# Mutating a minibinder against ribosomal protein uL18

How do you get a helical binder to hold on to an exposed β-sheet? This site on bacterial large ribosomal subunit protein uL18 mixes hydrophobic side chains with open backbone groups and a polar loop. A binder has to cover the greasy parts while replacing the hydrogen bonds that polar groups lose when water is displaced.

Target sequence: MNTRFDLRQKRKARVRAKVTGTAARPRMSVFRSNQGLLVQLIDDTKGVTMAAATVKGKNKAAGKTLGAAIAELAKKRGIKIAVFDRSGYRFHGAVKEIADAAREGGLKI

Starting binder, 87 residues: SEEEENLKEILDFYFDLLLEDGERFKRDMVQQERPILEVLGLSEKQIIEKVKAFRRAMAKYKREMKRNGGKKPSSDEIYEIYKKAMQ

Predicted complex (target, then binder):
Amino acid sequence: MNTRFDLRQKRKARVRAKVTGTAARPRMSVFRSNQGLLVQLIDDTKGVTMAAATVKGKNKAAGKTLGAAIAELAKKRGIKIAVFDRSGYRFHGAVKEIADAAREGGLKI
Amino acid sequence: SEEEENLKEILDFYFDLLLEDGERFKRDMVQQERPILEVLGLSEKQIIEKVKAFRRAMAKYKREMKRNGGKKPSSDEIYEIYKKAMQ
């Protein structure tokens, strides 16, 4: 194993990180496929997902359903606040609807 | 456990993505896991190897499903495939 190479990559990763979730303030990550949407609340410090939900469809209605679902799950698990991960997708349409519905459900984003 | 429930949900979604677009699956698995694994000190190569192992296991199931006209594996079955791939 190349230890010098590994150390260099680790240093670069620290500088590059835009959003880092914690147990108190997990990272809200949204993924969109052709068939549906996945949302995760991630604790990056421990490498675990604290909550996850999916929905079939990717229109605004699906986004609203998913946002409500993740907010309810967050409430059930004592997660009050999240930081939205802006990587990969424009904050528009179904992605925006997920965030808006999650906020309506009590999750501070 | 809550972690198992979350992982089953995520893996079920990623199985659908693998059926839909294998190249997008690889890209998005690497992007999703990169911040977590980098905080834990894993190299980019180690991250890619774990994603490849999972992808190979899921591709085997995809081929079996097509060959037999079978149904999508259950979330429990997908989770067991993941556990074996990550060993």

All structures and binding effects here come from a computational model, and none is measured. The binder faces the site with its first two helices, and each step is compared with the current lead, the best design up to that point.

## Step 1: Asp28 to Phe and Leu40 to Lys

In binder helix 2, Asp28 rests against target Phe31, while Leu40 has no stable contact. With both mutations in place, the binder is predicted to outperform the starting design, and it becomes the current lead.

Phe28 reaches target Leu38 as well as Phe31, and Lys40 stays off the interface. An aromatic ring probably suits this hydrophobic patch better than a carboxylate, though the two mutations aren't tested separately.

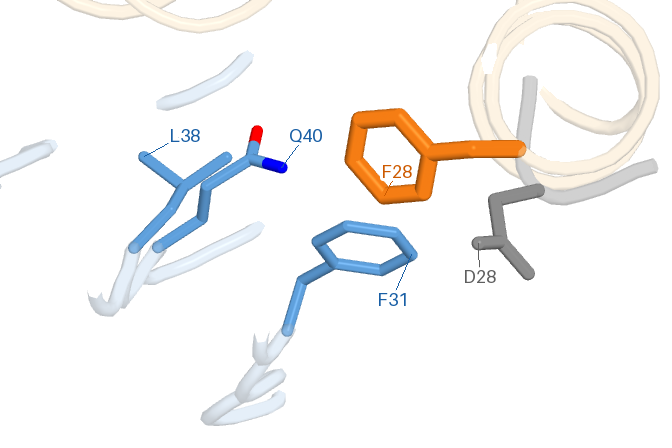
Asp28 to Phe, with the old side chain in gray, the new one in orange, and target Phe31, Leu38 and Gln40 in blue. Here and below, any dashes link polar atoms that lie close in one sampled model; the text goes by what most predictions agree on, which may be fewer bonds.

## Step 2: Phe13 to Lys and Arg24 to Val

Phe13, in helix 1, nestles among target Phe31, Ser33, Gly36, Leu37, Leu38 and Thr54. Arg24, in helix 2, touches target Phe31 and hydrogen-bonds to the backbone of target Arg32. In the model, this variant looks like a far worse binder than the current lead, so it is dropped.

The binder shifts, Lys13 retains only target Thr54, and Val24 loses the hydrogen bond. Putting a charge in the ring's place is a likely cost, but either mutation could contribute.

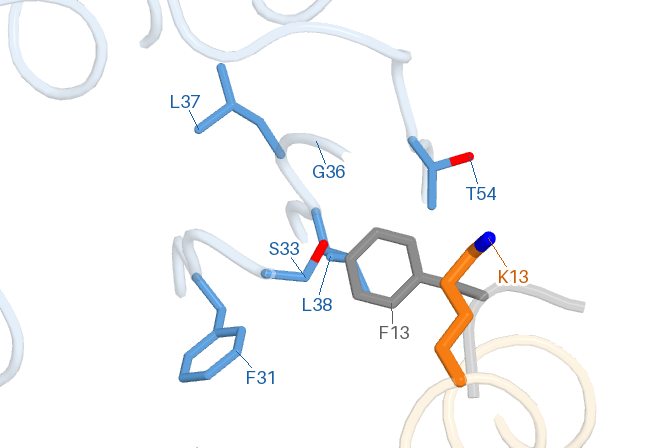
Phe13 to Lys, with target Phe31, Ser33, Gly36, Leu37, Leu38 and Thr54.

## Step 3: Phe28 to Arg

Binder Phe28 covers target Phe31 and Leu38. Changing it to Arg is predicted to render the binder less potent, so Phe stays.

In a shifted pose, Arg28 still touches target Phe31 and bonds to the backbone of target Val30, but leaves Leu38. The new hydrogen bond apparently doesn't repay the lost aromatic packing.

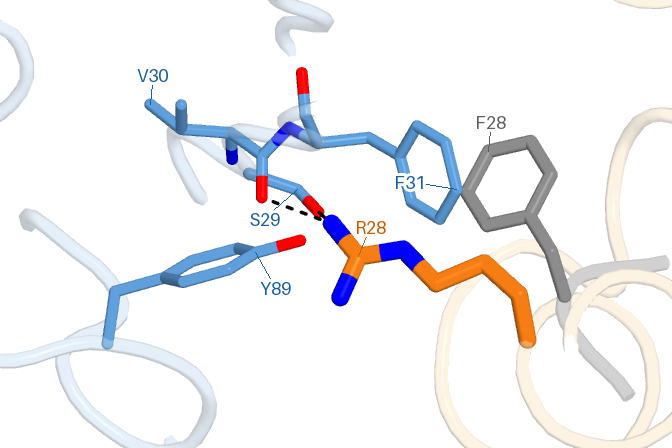
Phe28 to Arg near target Ser29, Val30, Phe31 and Tyr89, with the old binder overlaid on the new pose.

## Step 4: Ile10 to Gln and Arg24 to His

Ile10, in helix 1, lies against target Leu38, Gln40, Thr49 and Ala52, while Arg24 meets target Phe31 and Arg32. The variant is computed to be strongly affinity-lowering and is discarded.

The model can't place this binder reliably, so there are no new contacts to interpret, and neither mutation can be singled out.

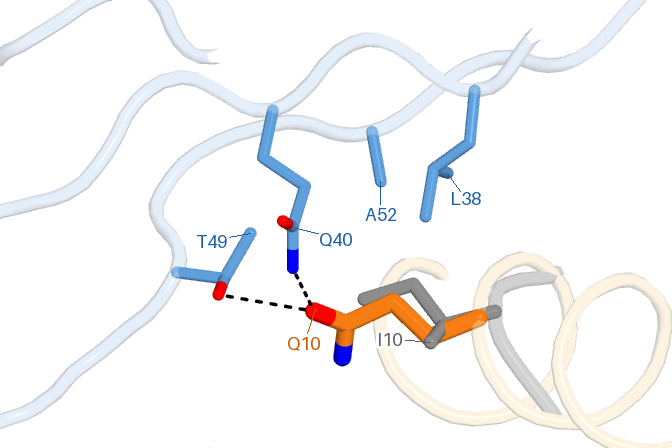
Ile10 to Gln, with target Leu38, Gln40, Thr49 and Ala52.

## Step 5: Arg24 to Val and Phe28 to Val

Both binder residues touch target Phe31, with Arg24 also bonding to target Arg32 and Phe28 reaching target Leu38. With two valines in place, the binder is expected to underperform the current lead, which is retained.

The pose moves, Val24 only grazes target Phe31, and Val28 touches that residue alone. Valine is probably too short at one or both positions. Since Val24 also appears in step 2, the larger loss there points toward Lys13.

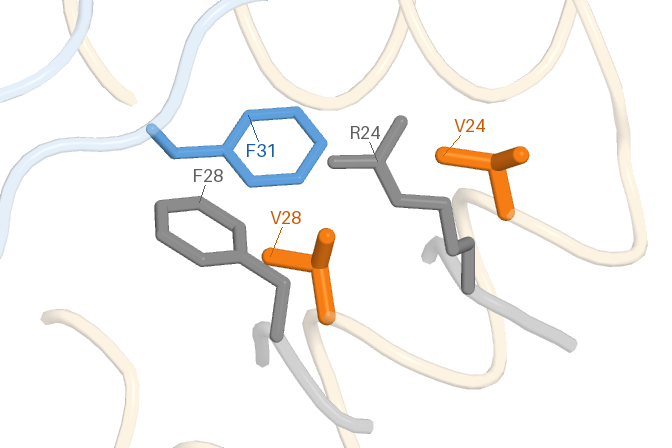
Arg24 to Val and Phe28 to Val beside target Phe31, with the old binder overlaid on the new pose.

## Step 6: Glu2 to Pro and Ile36 to Arg

Glu2, at the start of helix 1, forms a salt bridge with target Arg77. Ile36, in helix 2, touches target Gly47. The modelled variant looks like a better binder than the current lead, and both mutations carry forward.

Pro2 still leans on target Arg77, without the salt bridge. Arg36 keeps the Gly47 contact and adds a hydrogen bond to target Thr49. That bond may help, as may proline's good fit in the first turn of a helix.

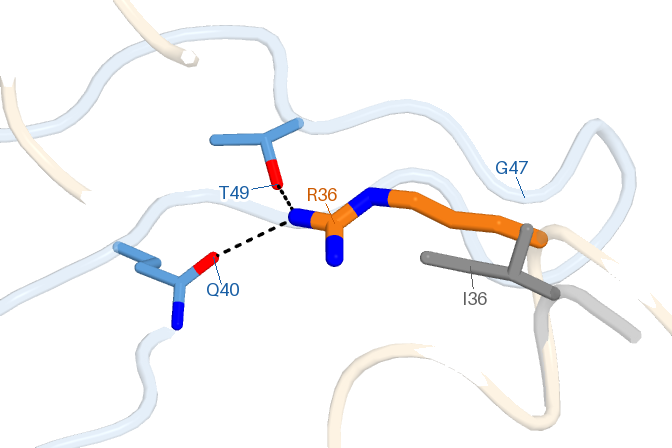
Ile36 to Arg, with target Gln40, Gly47 and Thr49.

## Step 7: Ile10 to Gln and Phe28 to Val

Binder Ile10 now contacts target Gln40, Thr49 and Ala52, and Phe28 contacts target Phe31 and Leu38. The pair of mutations is predicted to render the binder far less potent, and neither is kept.

Again no reliable pose emerges. Gln10 is common to both such cases, whereas Val28 still allows docking in step 5, so glutamine is the likelier cause, though it isn't isolated.

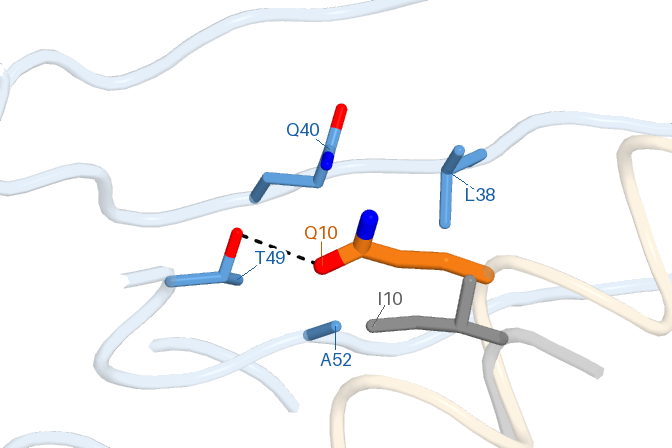
Ile10 to Gln, shown against target Leu38, Gln40, Thr49 and Ala52.

## Step 8: Asn6 to Asp and Phe28 to Ile

Asn6, in helix 1, hydrogen-bonds to target Arg77 and to the target backbone at Thr49, Met50 and Ala52. Phe28 sits on target Phe31 and Leu38. The model classes this variant as strongly affinity-lowering, so the current lead stands.

The binder shifts, and Asp6 gains a salt bridge to target Arg77 but loses the backbone bonds. Asparagine's amide can both donate and accept hydrogen bonds, while a carboxylate only accepts, which plausibly explains much of the drop. Ile28 also loses target Leu38 and may share the blame.

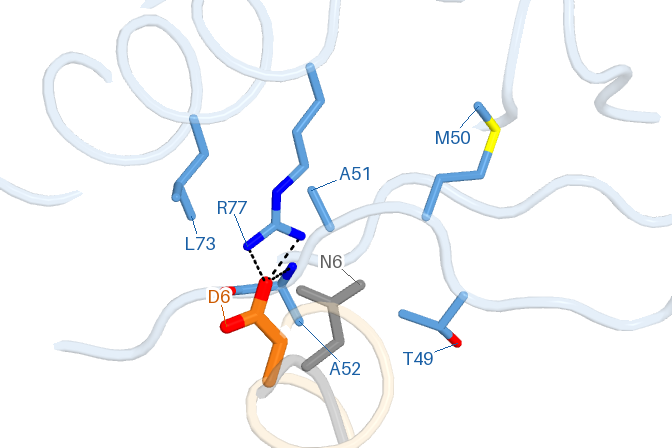
Asn6 to Asp, with target Thr49, Met50, Ala51, Ala52, Leu73 and Arg77.

## Step 9: Ile81 to Met

Ile81, in binder helix 4, makes no lasting contact with the target. With Met in place, the binder is predicted to roughly match the current lead, and the mutation isn't adopted.

Met81 also stays clear of the target, as fits a remote position. The bond from binder Arg36 to target Thr49 disappears at little apparent cost.

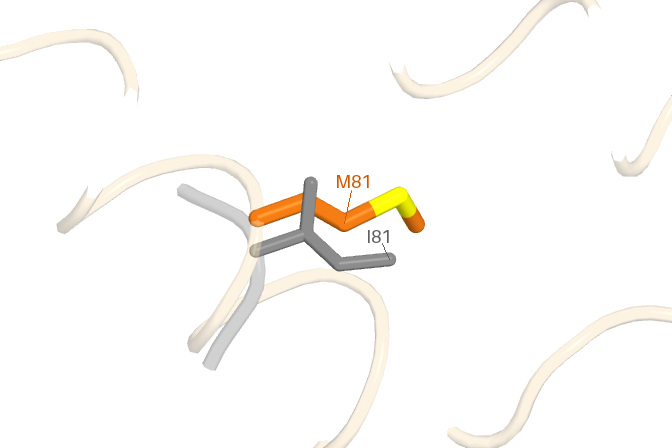
Ile81 to Met, with no target residue near enough to draw.

## Step 10: Phe13 to Gln

Binder Phe13 spans target Phe31, Ser33, Gly36, Leu37, Leu38 and Thr54. The Gln variant looks like a far worse binder in the model and is rejected.

Gln13 touches only target Leu38. The pose shifts, and binder Glu5 loses its salt bridge to target Arg77. This single mutation shows that position 13 matters, probably because a broad, nonpolar ring seats helix 1 on the sheet.

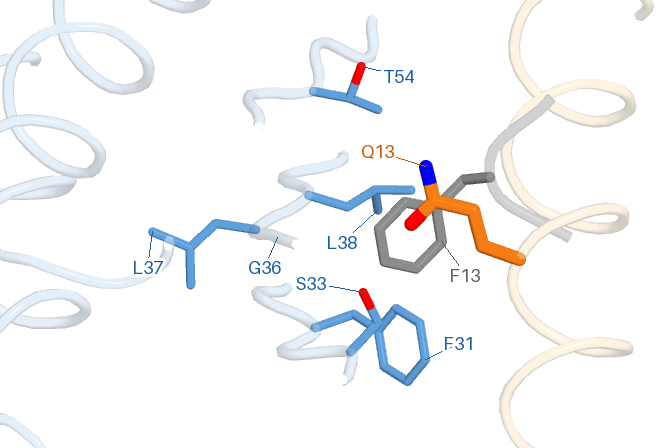
Phe13 to Gln, with target Phe31, Ser33, Gly36, Leu37, Leu38 and Thr54.

## Step 11: Ile10 to Ser

Binder Ile10 fits against target Gln40, Thr49 and Ala52. Serine is predicted to leave the binder about as potent as before, and Ile is retained.

Ser10 hydrogen-bonds to target Gln40, and binder Tyr14 picks up target Leu38 and Gln40, perhaps offsetting lost packing. Position 10 can therefore be polar, so any trouble with glutamine more likely involves its length or shape.

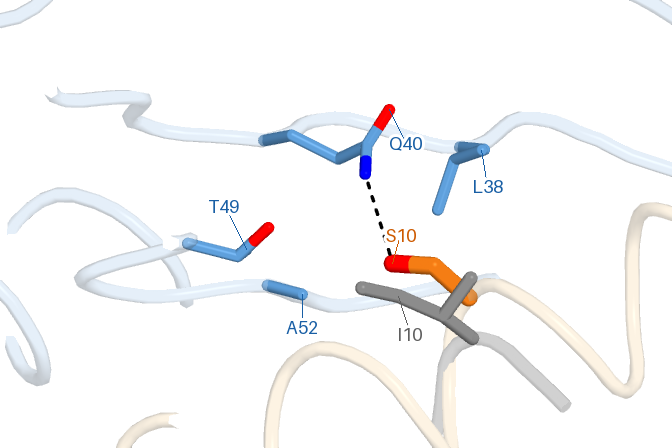
Ile10 to Ser, with target Leu38, Gln40, Thr49 and Ala52.

## Step 12: Val39 to His

Val39, in binder helix 2, touches target Lys46. The His variant is computed to be affinity-enhancing and becomes the current lead.

His39 has no consistent partner on the target. Binder Arg36 also loses target Gly47 and Thr49, and Phe28 loses target Leu38. The contacts don't explain this gain.

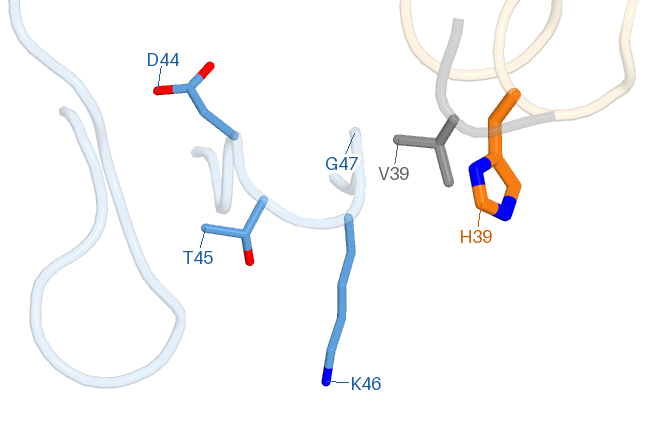
Val39 to His, with target Asp44, Thr45, Lys46 and Gly47.

## Step 13: Tyr14 to Gly and Glu38 to Lys

Tyr14, in helix 1, just brushes target Leu38, and binder Glu38, in helix 2, has no stable contact. With both mutations in place, the binder is predicted to outperform the current lead and replaces it.

Neither new residue holds a target contact, but binder Asn6 and Glu9 now rest on target Ala52, and Phe13 trades target Gly36 for Arg32. Helix 1 may settle differently without the bulky tyrosine, though the charge reversal could also be responsible.

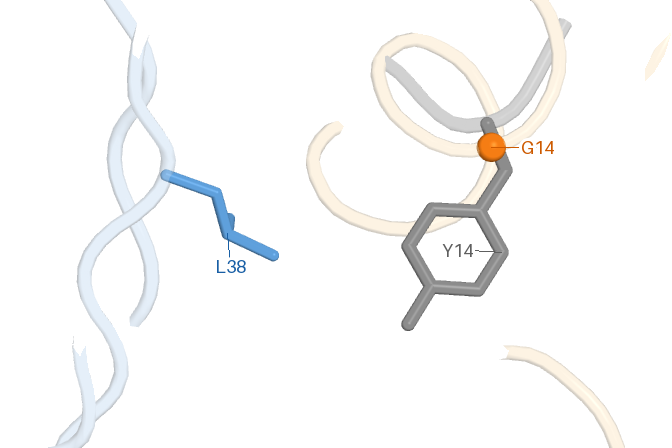
Tyr14 to Gly, beside target Leu38.

## Step 14: Pro2 to Glu and Phe28 to Leu

Binder Pro2 now only skims target Arg77, and Phe28 again covers target Phe31 and Leu38. In the model, the variant looks like a worse binder than the current lead and is set aside.

Glu2 restores its salt bridge and Leu28 reaches both of the ring's partners, so those contacts alone don't explain the loss. Leucine may pack less well than an aromatic ring, or proline may suit the helix start better.

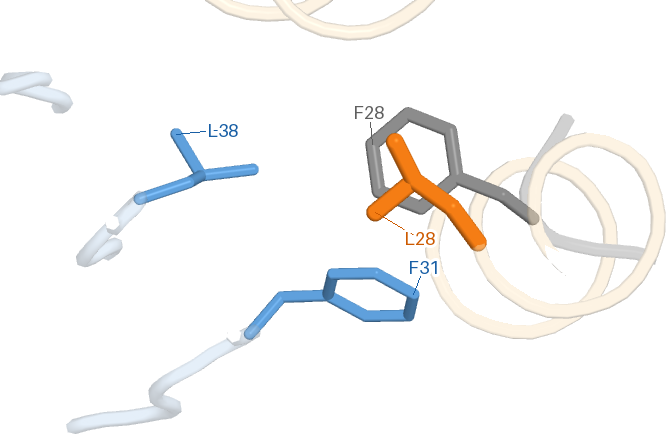
Phe28 to Leu, with target Phe31 and Leu38.

## Step 15: Phe13 to Ile and Asp16 to Tyr

Binder Phe13 contacts target Phe31, Arg32, Ser33, Leu37 and Leu38. Asp16, a turn along helix 1, touches target Gln35 and forms a salt bridge with target Lys56. Together the mutations are expected to render the binder far less potent, so both are dropped.

Ile13 reaches target Phe31, Leu38 and Thr54 but misses the ring's other partners. Tyr16 keeps target Gln35 and forfeits the salt bridge. Hydrophobicity alone may be insufficient at position 13, although the lost charge pair confounds that reading.

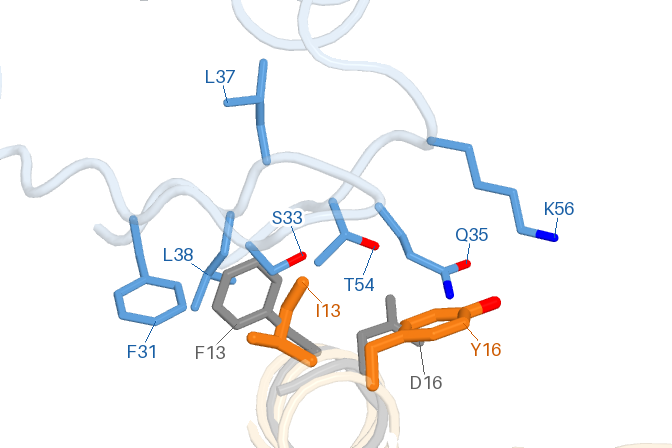
Phe13 to Ile and Asp16 to Tyr, with target residues including Phe31, Gln35, Leu38, Thr54 and Lys56.

## Step 16: Glu20 to Asp

Glu20, in binder helix 1, lies against target loop residues Ser33 and Asn34 and bonds to the Asn34 backbone. The model classes the Asp variant as affinity-preserving, and Glu stays.

Asp20 loses target Ser33 but keeps the backbone bond and adds one to the Asn34 side chain. The loop seems to accept a carboxylate of either length.

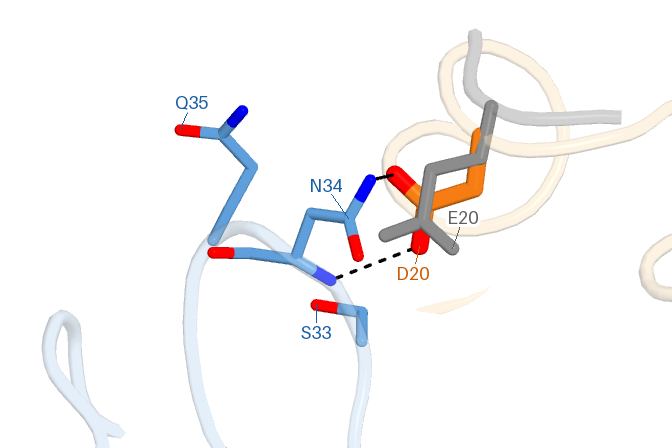
Glu20 to Asp, with target Ser33, Asn34 and Gln35.

## The final design

The overall best is the design from step 13, which is predicted to bind far better than the start and has a confidently modelled interface. It carries Glu2 to Pro, Tyr14 to Gly, Asp28 to Phe, Ile36 to Arg, Glu38 to Lys, Val39 to His and Leu40 to Lys.

Final sequence: SPEEENLKEILDFGFDLLLEDGERFKRFMVQQERPRLKHKGLSEKQIIEKVKAFRRAMAKYKREMKRNGGKKPSSDEIYEIYKKAMQ

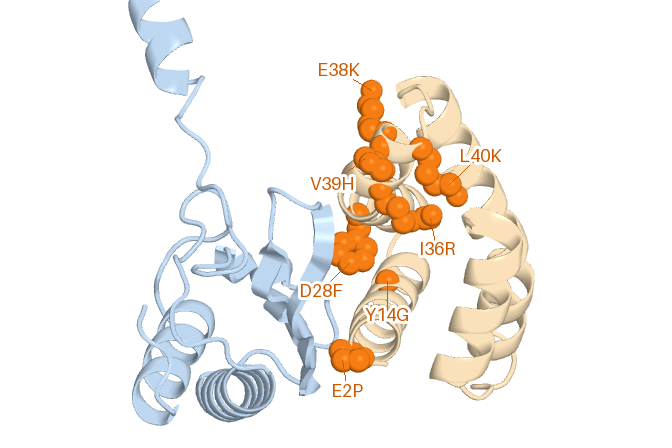
The final complex, with the target in pale blue, the binder in pale orange and side chains that differ from the start as orange spheres.

## What this target wants from a binder

The predictions favor phenylalanines at binder positions 13 and 28, over target Phe31 and Leu38, with the strongest evidence at 13. Around them, they favor Asn6 bonding to the target's strand backbone, Arg24 reaching the backbone of target Arg32, and Asp16 pairing with target Lys56, although these three are only mutated alongside other positions. Position 10 accepts Ile or Ser, and position 20 accepts either acid.

The models argue against long polar or charged replacements for the two rings and, less directly, against aliphatic ones. Gln10 and Asp6 also look worth avoiding. An added salt bridge or hydrogen bond doesn't guarantee better predicted binding, and some gains, such as His39, arise at the rim without any lasting target contact.